Biochemist: A loop glutamate beside a proline marks the site on our target, the arsenite efflux transporter metallochaperone ArsD from Jeotgalibacillus. The binder is a nanobody, numbered sequentially rather than by an antibody scheme.

The target reads: MKKIQIFDPAMCCSTGVCGTSFDPDLPRVASVVSFLKQKNYPIERFNLTSEPHRFVENKTVQEALAKNPEGLPFTLVEGVIVQEGTYLSNQAFSEVTGIAADQFPSAGDAPKQKIRLSIQ

The starting nanobody reads: QVQLVESGGGLVQAGDSLTLSCAASGRTSSIFTLGWFRQHPGKEREFVASIYAHADDPYYADSVKGRFTISRDDVKNMVYLQMNSLKPEDTAVYYCAASRILGERVREEDVNYWGQGTQVTVSS

Computed backbone of the complex, before any changes:
Amino acid sequence: MKKIQIFDPAMCCSTGVCGTSFDPDLPRVASVVSFLKQKNYPIERFNLTSEPHRFVENKTVQEALAKNPEGLPFTLVEGVIVQEGTYLSNQAFSEVTGIAADQFPSAGDAPKQKIRLSIQ
Amino acid sequence: QVQLVESGGGLVQAGDSLTLSCAASGRTSSIFTLGWFRQHPGKEREFVASIYAHADDPYYADSVKGRFTISRDDVKNMVYLQMNSLKPEDTAVYYCAASRILGERVREEDVNYWGQGTQVTVSS
Repeated sequence: MKKIQIFDPAMCCSTGVCGTSFDPDLPRVASVVSFLKQKNYPIERFNLTSEPHRFVENKTVQEALAKNPEGLPFTLVEGVIVQEGTYLSNQAFSEVTGIAADQFPSAGDAPKQKIRLSIQ
Repeated sequence: QVQLVESGGGLVQAGDSLTLSCAASGRTSSIFTLGWFRQHPGKEREFVASIYAHADDPYYADSVKGRFTISRDDVKNMVYLQMNSLKPEDTAVYYCAASRILGERVREEDVNYWGQGTQVTVSS
């Protein structure tokens, strides 16, 4: 399995600190990451506000930020940057993971709620 | 292009407190680490404190730990240095610094933008 790492920009706007731009892909990517983690796929996601040390320790990310400080988010596959400035599409996630694209949640589909099934 | 302007320096007595301010303007989105350096007369600039531009992780030189506090206000694009229990040895020109490099301690060679400096004089 190819390890995926996602390095997010600072998101302190979600806490009410910043008045900056909104990325409409955030709910979709959050659903994809949750889905992949449920399948025990090797995926990690780091935020610059809460986990700055993860950015500091990764030389690939450090070098990319030095070249393009506005280049976040970064997506790495096996330690190599494959996407800058935006997130992978669900089709791109399918190609990297080998999981069929129709299994991925869409932005319009709520995840199957455990509460809705009365088991969570 | 980032511009940094310090203020709040002055003459104080040993044991006093003083707060330095640094106003940042321009393309601040490229800045990942903010900090303060100081230069004693006839000496090289030395690191005092730093903070990540997007997180609340501060770092301090050993000589100021427990006495100085660095903080920031993202809305105002301000960086502060609260200096308590000042000593004559703290007498220096204090410089605000900004770096495009995300690091725990900012090295002088990694600073991309400097302020003009503000004088702090602590009399015994």

Structural biologist: Every structure and binding change here is a computed prediction, not an experimental observation.

Biochemist: Does the nanobody substitution p.Phe32Leu make it less effective at binding?

Structural biologist: No, it is predicted to be more effective, and becomes the incumbent, our best so far. The starting design has no reliable placement, whereas Leu32 in CDR1 rests against target Leu65 and Pro69. Leucine may fit this hydrophobic patch better than a rigid ring.

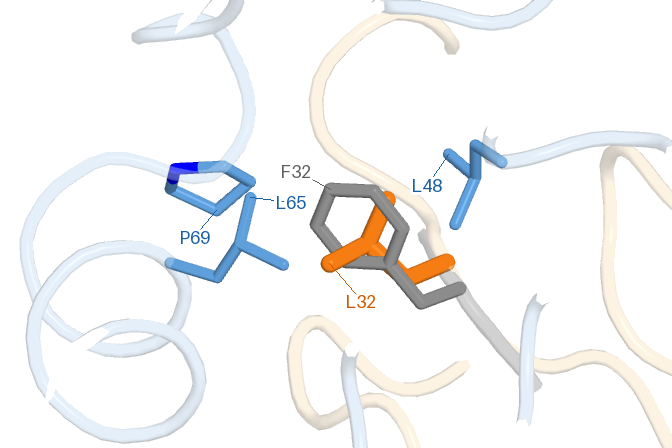
The p.Phe32Leu site, with the old side chain gray, the new one orange, and target Leu48, Leu65 and Pro69 blue. Here and below, any dashes link polar atoms that lie close in one sampled model; the text follows the consensus of the predictions, so the two can differ.

Biochemist: Does p.Ser29Gly make it bind better?

Structural biologist: No, predicted binding stays about the same, so the incumbent stands. Ser29 in CDR1 hydrogen-bonds to target Glu70, which glycine only grazes. That bond seems dispensable.

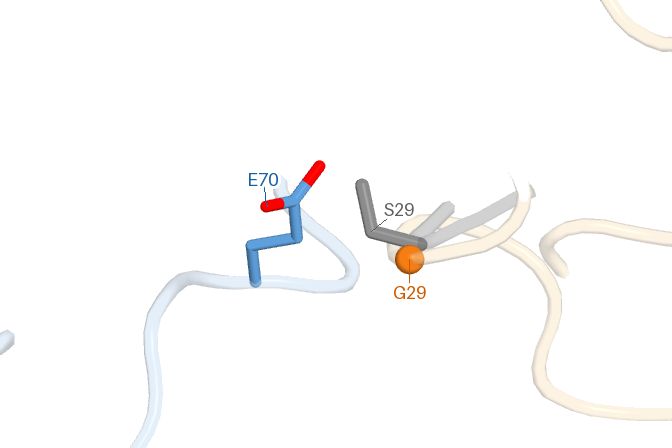
Substitution p.Ser29Gly beside target Glu70.

Biochemist: Is p.Asp57Met enhancing, neutral or detrimental for affinity?

Structural biologist: Strongly detrimental, as modelled. Asp57 in CDR2 only brushes target Pro52, yet with methionine no convincing complex emerges. So faint a contact doesn't explain the loss.

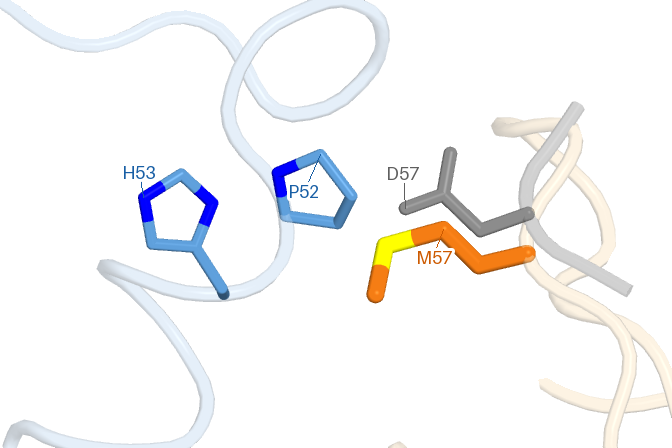
Substitution p.Asp57Met with target Pro52 and His53.

Biochemist: Will p.Ser29Tyr let the binder engage more strongly?

Structural biologist: No, far less strongly, by prediction. Serine's bond to target Glu70 gives way to an uncertain placement. Since glycine is tolerated, tyrosine's bulk is the likelier problem.

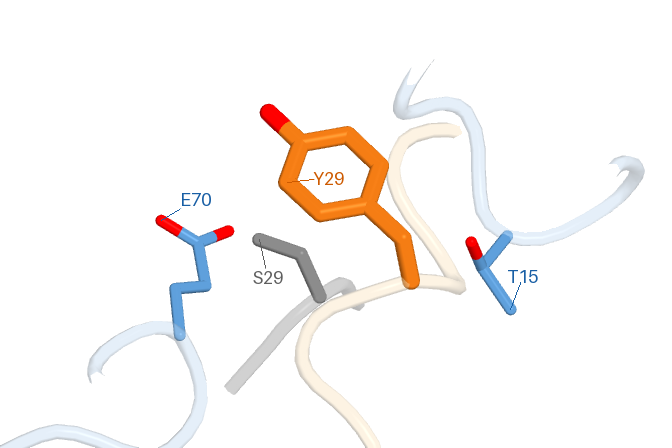
Substitution p.Ser29Tyr with target Thr15 and Glu70.

Biochemist: Does p.Ser29Asn + p.His54Phe + p.Leu102Phe improve or worsen binding?

Structural biologist: It greatly worsens predicted binding. In the incumbent, His54 of CDR2 lies against target Ala10 and Leu48, with a backbone hydrogen bond to Thr49. Leu102 of CDR3 meets target Leu48 and Val56, with a backbone bond to Gln62. The variant has no dependable pose, and no one substitution can be blamed.

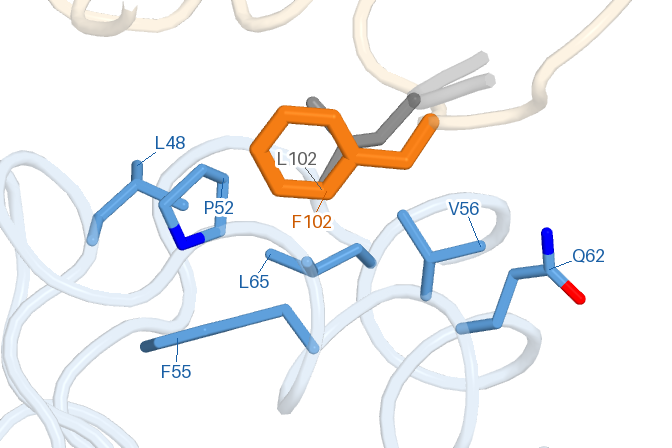
Substitution p.Leu102Phe among target Leu48, Phe55, Val56 and Gln62.

Biochemist: Would p.Ser29Lys + p.Ala55Met + p.Leu102Asp bind less well than the incumbent?

Structural biologist: Yes, far less well in the model, with no settled placement. Ala55 in CDR2 ordinarily nestles against target Thr49 and Pro52. Methionine might crowd them, lysine might not fit at 29, and aspartate would bring charge to a hydrophobic patch, but this round doesn't separate those possibilities.

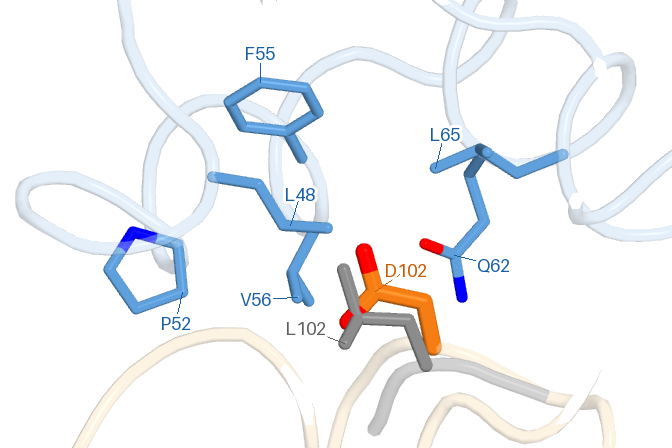
Substitution p.Leu102Asp laid onto the earlier pose, with target Leu48, Val56 and Gln62.

Biochemist: Does p.Leu102Val alone render the binder less effective?

Structural biologist: Yes, it is predicted to be much less effective, and cannot be placed reliably. Valine is hydrophobic too, but it is shorter and branches nearer the backbone, so it may lack leucine's reach toward target Leu48 and Val56.

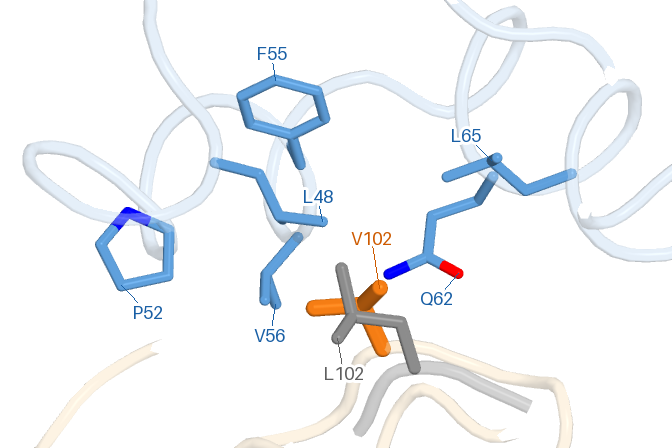
Substitution p.Leu102Val with target Leu48, Val56 and Gln62.

Biochemist: Does p.Ser30Ile make it bind better?

Structural biologist: Yes, computed binding goes up, giving a new incumbent. Ser30 in CDR1 touches target Pro69 and makes a backbone hydrogen bond to Glu70; isoleucine instead leans on Glu70. Its larger nonpolar surface may cover the carbon stretch of that glutamate.

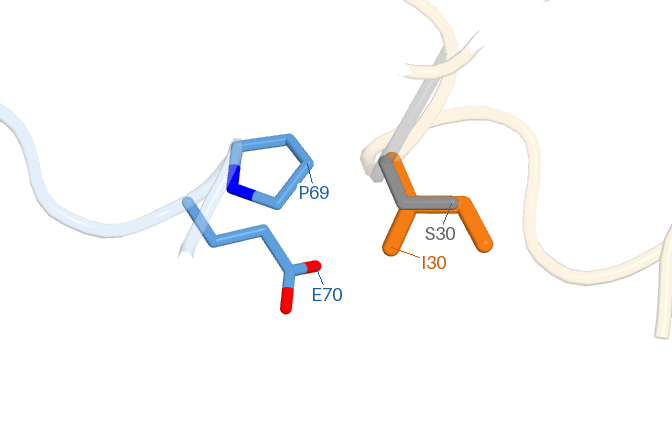
Substitution p.Ser30Ile beside target Pro69 and Glu70.

Biochemist: How would you classify p.Asp57Thr + p.Ile101Arg + p.Val106Pro?

Structural biologist: As enhancing predicted affinity, so all three carry forward. Position 57 still just skims target Pro52. In CDR3, Arg101 meets target Ala66 as isoleucine does, and neither residue at 106 holds a lasting contact. Binder Ser29 gains packing against target Glu70. Arginine may suit the acidic surroundings and proline may stiffen the loop, but the credit is unassigned.

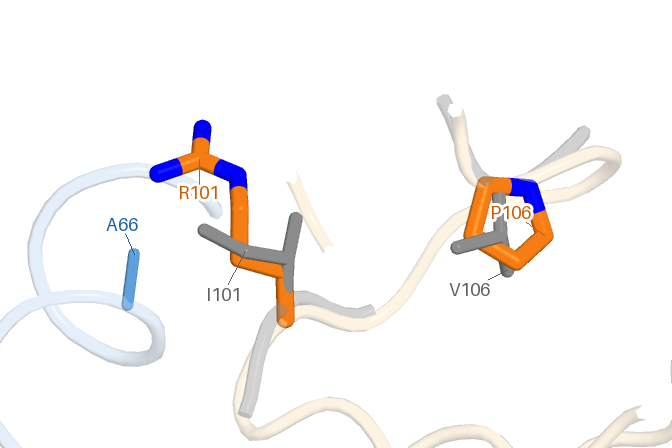
Substitutions p.Ile101Arg + p.Val106Pro with target Ala66.

Biochemist: Will p.Arg101Met let it engage more strongly?

Structural biologist: No, the expectation is less strongly, so arginine stays. Methionine hardly reaches target Ala66, against which arginine rests. Arginine's length or charge probably matters beside this helix.

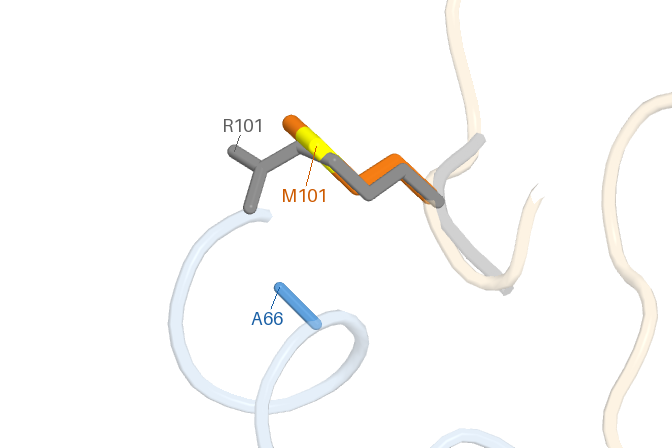
Substitution p.Arg101Met near target Ala66.

Biochemist: Can you tell me whether p.Ser29Val improves or worsens binding?

Structural biologist: It worsens modelled binding sharply. Serine now both bonds to and lies against target Glu70, while valine leaves the complex undefined. Even modest branching may be too much here.

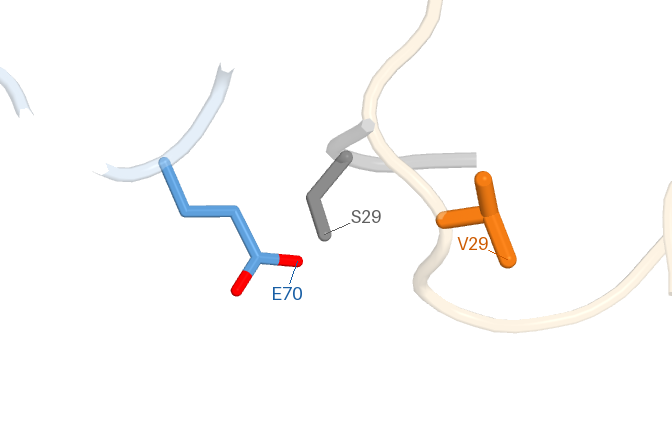
Substitution p.Ser29Val next to target Glu70.

Biochemist: Would p.Leu102Pro bind less well than the incumbent?

Structural biologist: Yes, far less well by prediction, with no trustworthy pose. Proline constrains the backbone and lacks an amide hydrogen, so it could upset both the bond to target Gln62 and the packing against Leu48 and Val56.

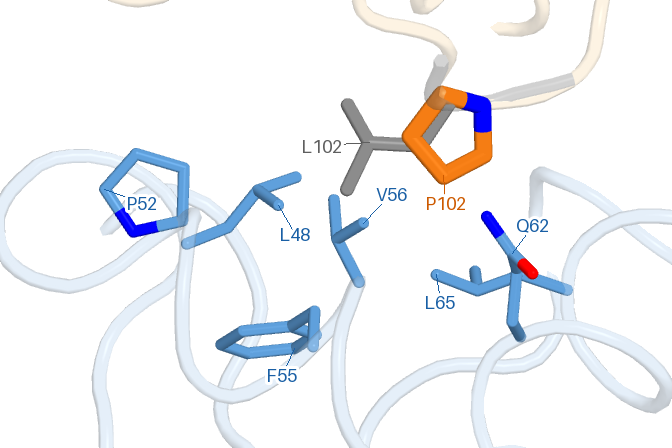
Substitution p.Leu102Pro overlaid on the earlier pose, with target Leu48, Val56 and Gln62.

Biochemist: Does p.Ser29Pro + p.Tyr52Ser + p.Arg100Lys make the binder less effective?

Structural biologist: Yes, much less effective as computed, and its placement becomes unclear. Three contacts are at stake together: Ser29 with target Glu70, CDR2's Tyr52 with target Pro52, and CDR3's Arg100 with target Pro69. Any of the substitutions could be responsible.

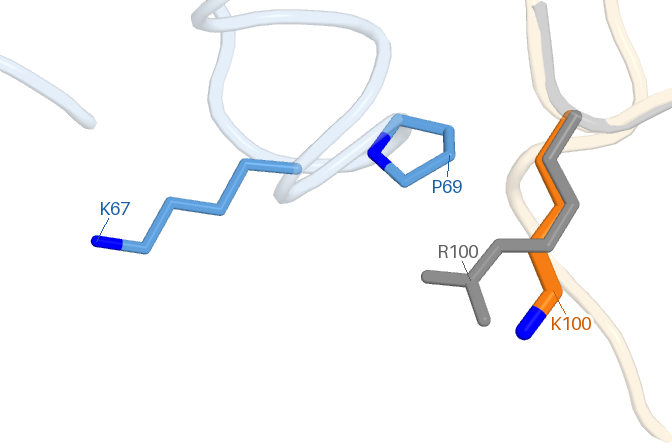
Substitution p.Arg100Lys laid onto the earlier pose, with target Lys67 and Pro69.

Biochemist: Does p.Tyr52Gln make it bind better?

Structural biologist: No, it is predicted to bind far worse, without a credible pose. Aromatic faces stack well on proline rings, and glutamine presumably cannot replace the surface that tyrosine offers target Pro52.

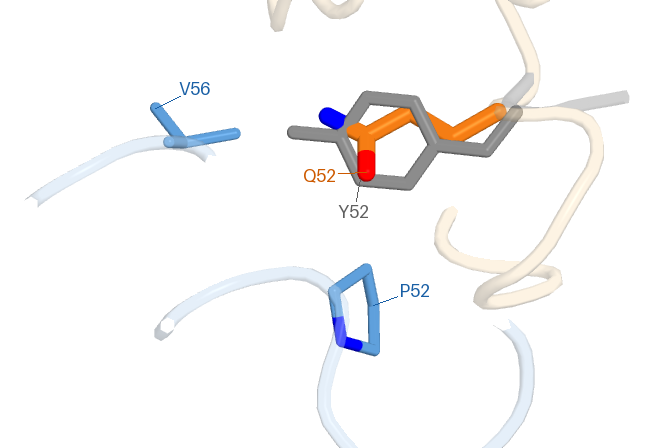
Substitution p.Tyr52Gln overlaid on the earlier pose, with target Pro52 and Val56.

Biochemist: Is p.Ile30Ser + p.Arg101Tyr + p.Pro106Ile enhancing, neutral or detrimental?

Structural biologist: Detrimental in the model, so the incumbent holds. Ser30 keeps target Pro69 but loses Glu70. Tyr101 trades target Ala66 for packing and a hydrogen bond with Gln62, and position 106 still has no steady partner. Binder Arg27 also loses its salt bridge to target Glu70, and Leu102 its contact with target Leu48. The new bond apparently doesn't offset the combined losses.

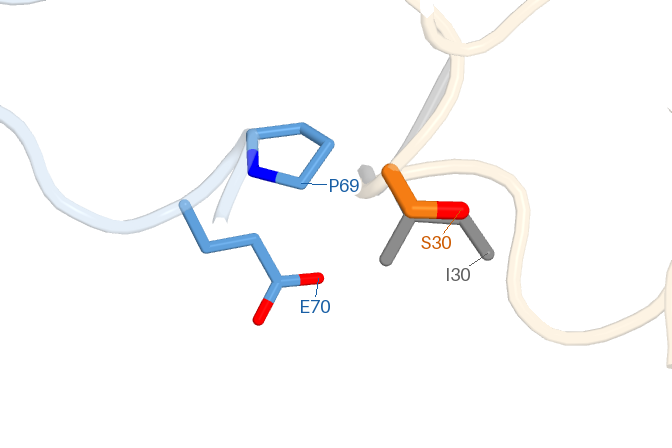
Substitution p.Ile30Ser beside target Pro69 and Glu70.

Biochemist: Will p.Thr33Val let the binder engage more strongly?

Structural biologist: Yes, more strongly by prediction, and it becomes the incumbent. Neither residue at this CDR1 position touches the target consistently, and binder Leu102 even loses its contact with target Leu48. The contacts don't explain the gain.

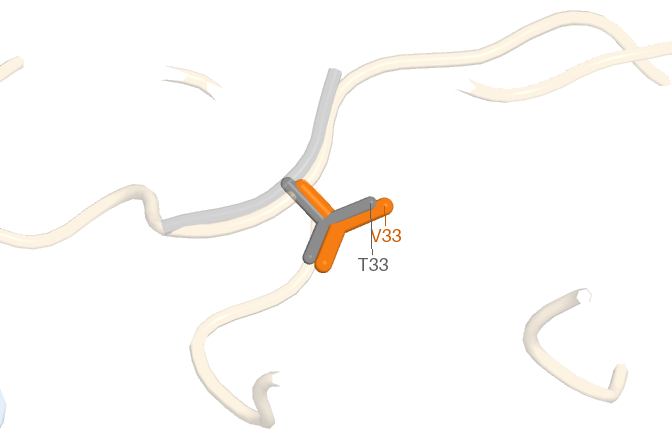
Substitution p.Thr33Val, with no target residue close enough to draw.

Biochemist: Does p.Tyr52Phe improve or worsen binding?

Structural biologist: It worsens predicted binding. Phenylalanine keeps target Pro52 and adds Val56, but binder Arg100 loses its hydrogen bond to the backbone of target Lys67, and Arg101 leaves target Ala66. Tyrosine's hydroxyl may help position CDR3 indirectly.

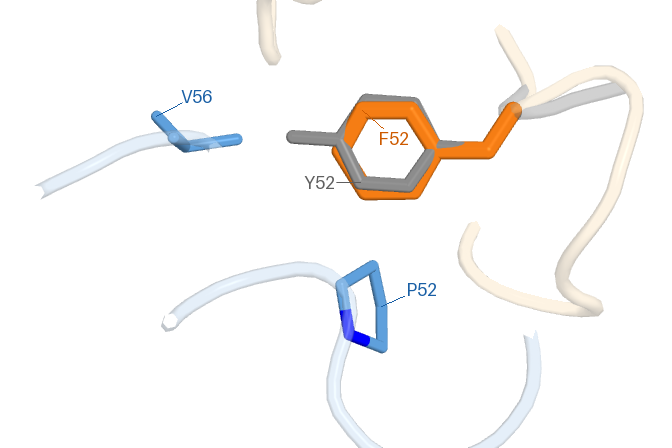
Substitution p.Tyr52Phe with target Pro52 and Val56.

Biochemist: Which design comes out best overall?

Structural biologist: The one carrying p.Ser30Ile + p.Phe32Leu + p.Thr33Val + p.Asp57Thr + p.Ile101Arg + p.Val106Pro. It is predicted to bind far better than the start, with moderate confidence in its interface.

It reads: QVQLVESGGGLVQAGDSLTLSCAASGRTSIILVLGWFRQHPGKEREFVASIYAHADTPYYADSVKGRFTISRDDVKNMVYLQMNSLKPEDTAVYYCAASRRLGERPREEDVNYWGQGTQVTVSS

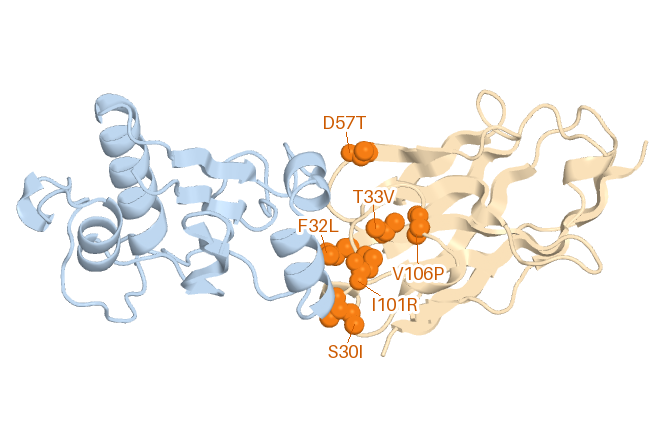
The whole final complex, target pale blue and binder pale orange, with side chains that differ from the start as orange spheres.

Biochemist: So what does this target want from a binder?

Structural biologist: In CDR1, the predictions favor surrounding target Glu70 with a salt bridge from Arg27, a tiny residue at 29 and isoleucine at 30, while Leu32 covers target Leu65 and Pro69. In CDR2, they favor tyrosine, hydroxyl included, against target Pro52; His54 and Ala55 meet target Thr49, though neither is varied alone. In CDR3, they favor Arg100 reaching target Lys67 and Pro69, Arg101 resting on target Ala66 and salt-bridging Glu63, and Leu102 against target Val56 with its backbone bonded to Gln62. Valine is preferred at 33 for unclear reasons. They disfavor bulk or branching at 29, glutamine or phenylalanine at 52, methionine at 57 or 101, and valine or proline at 102.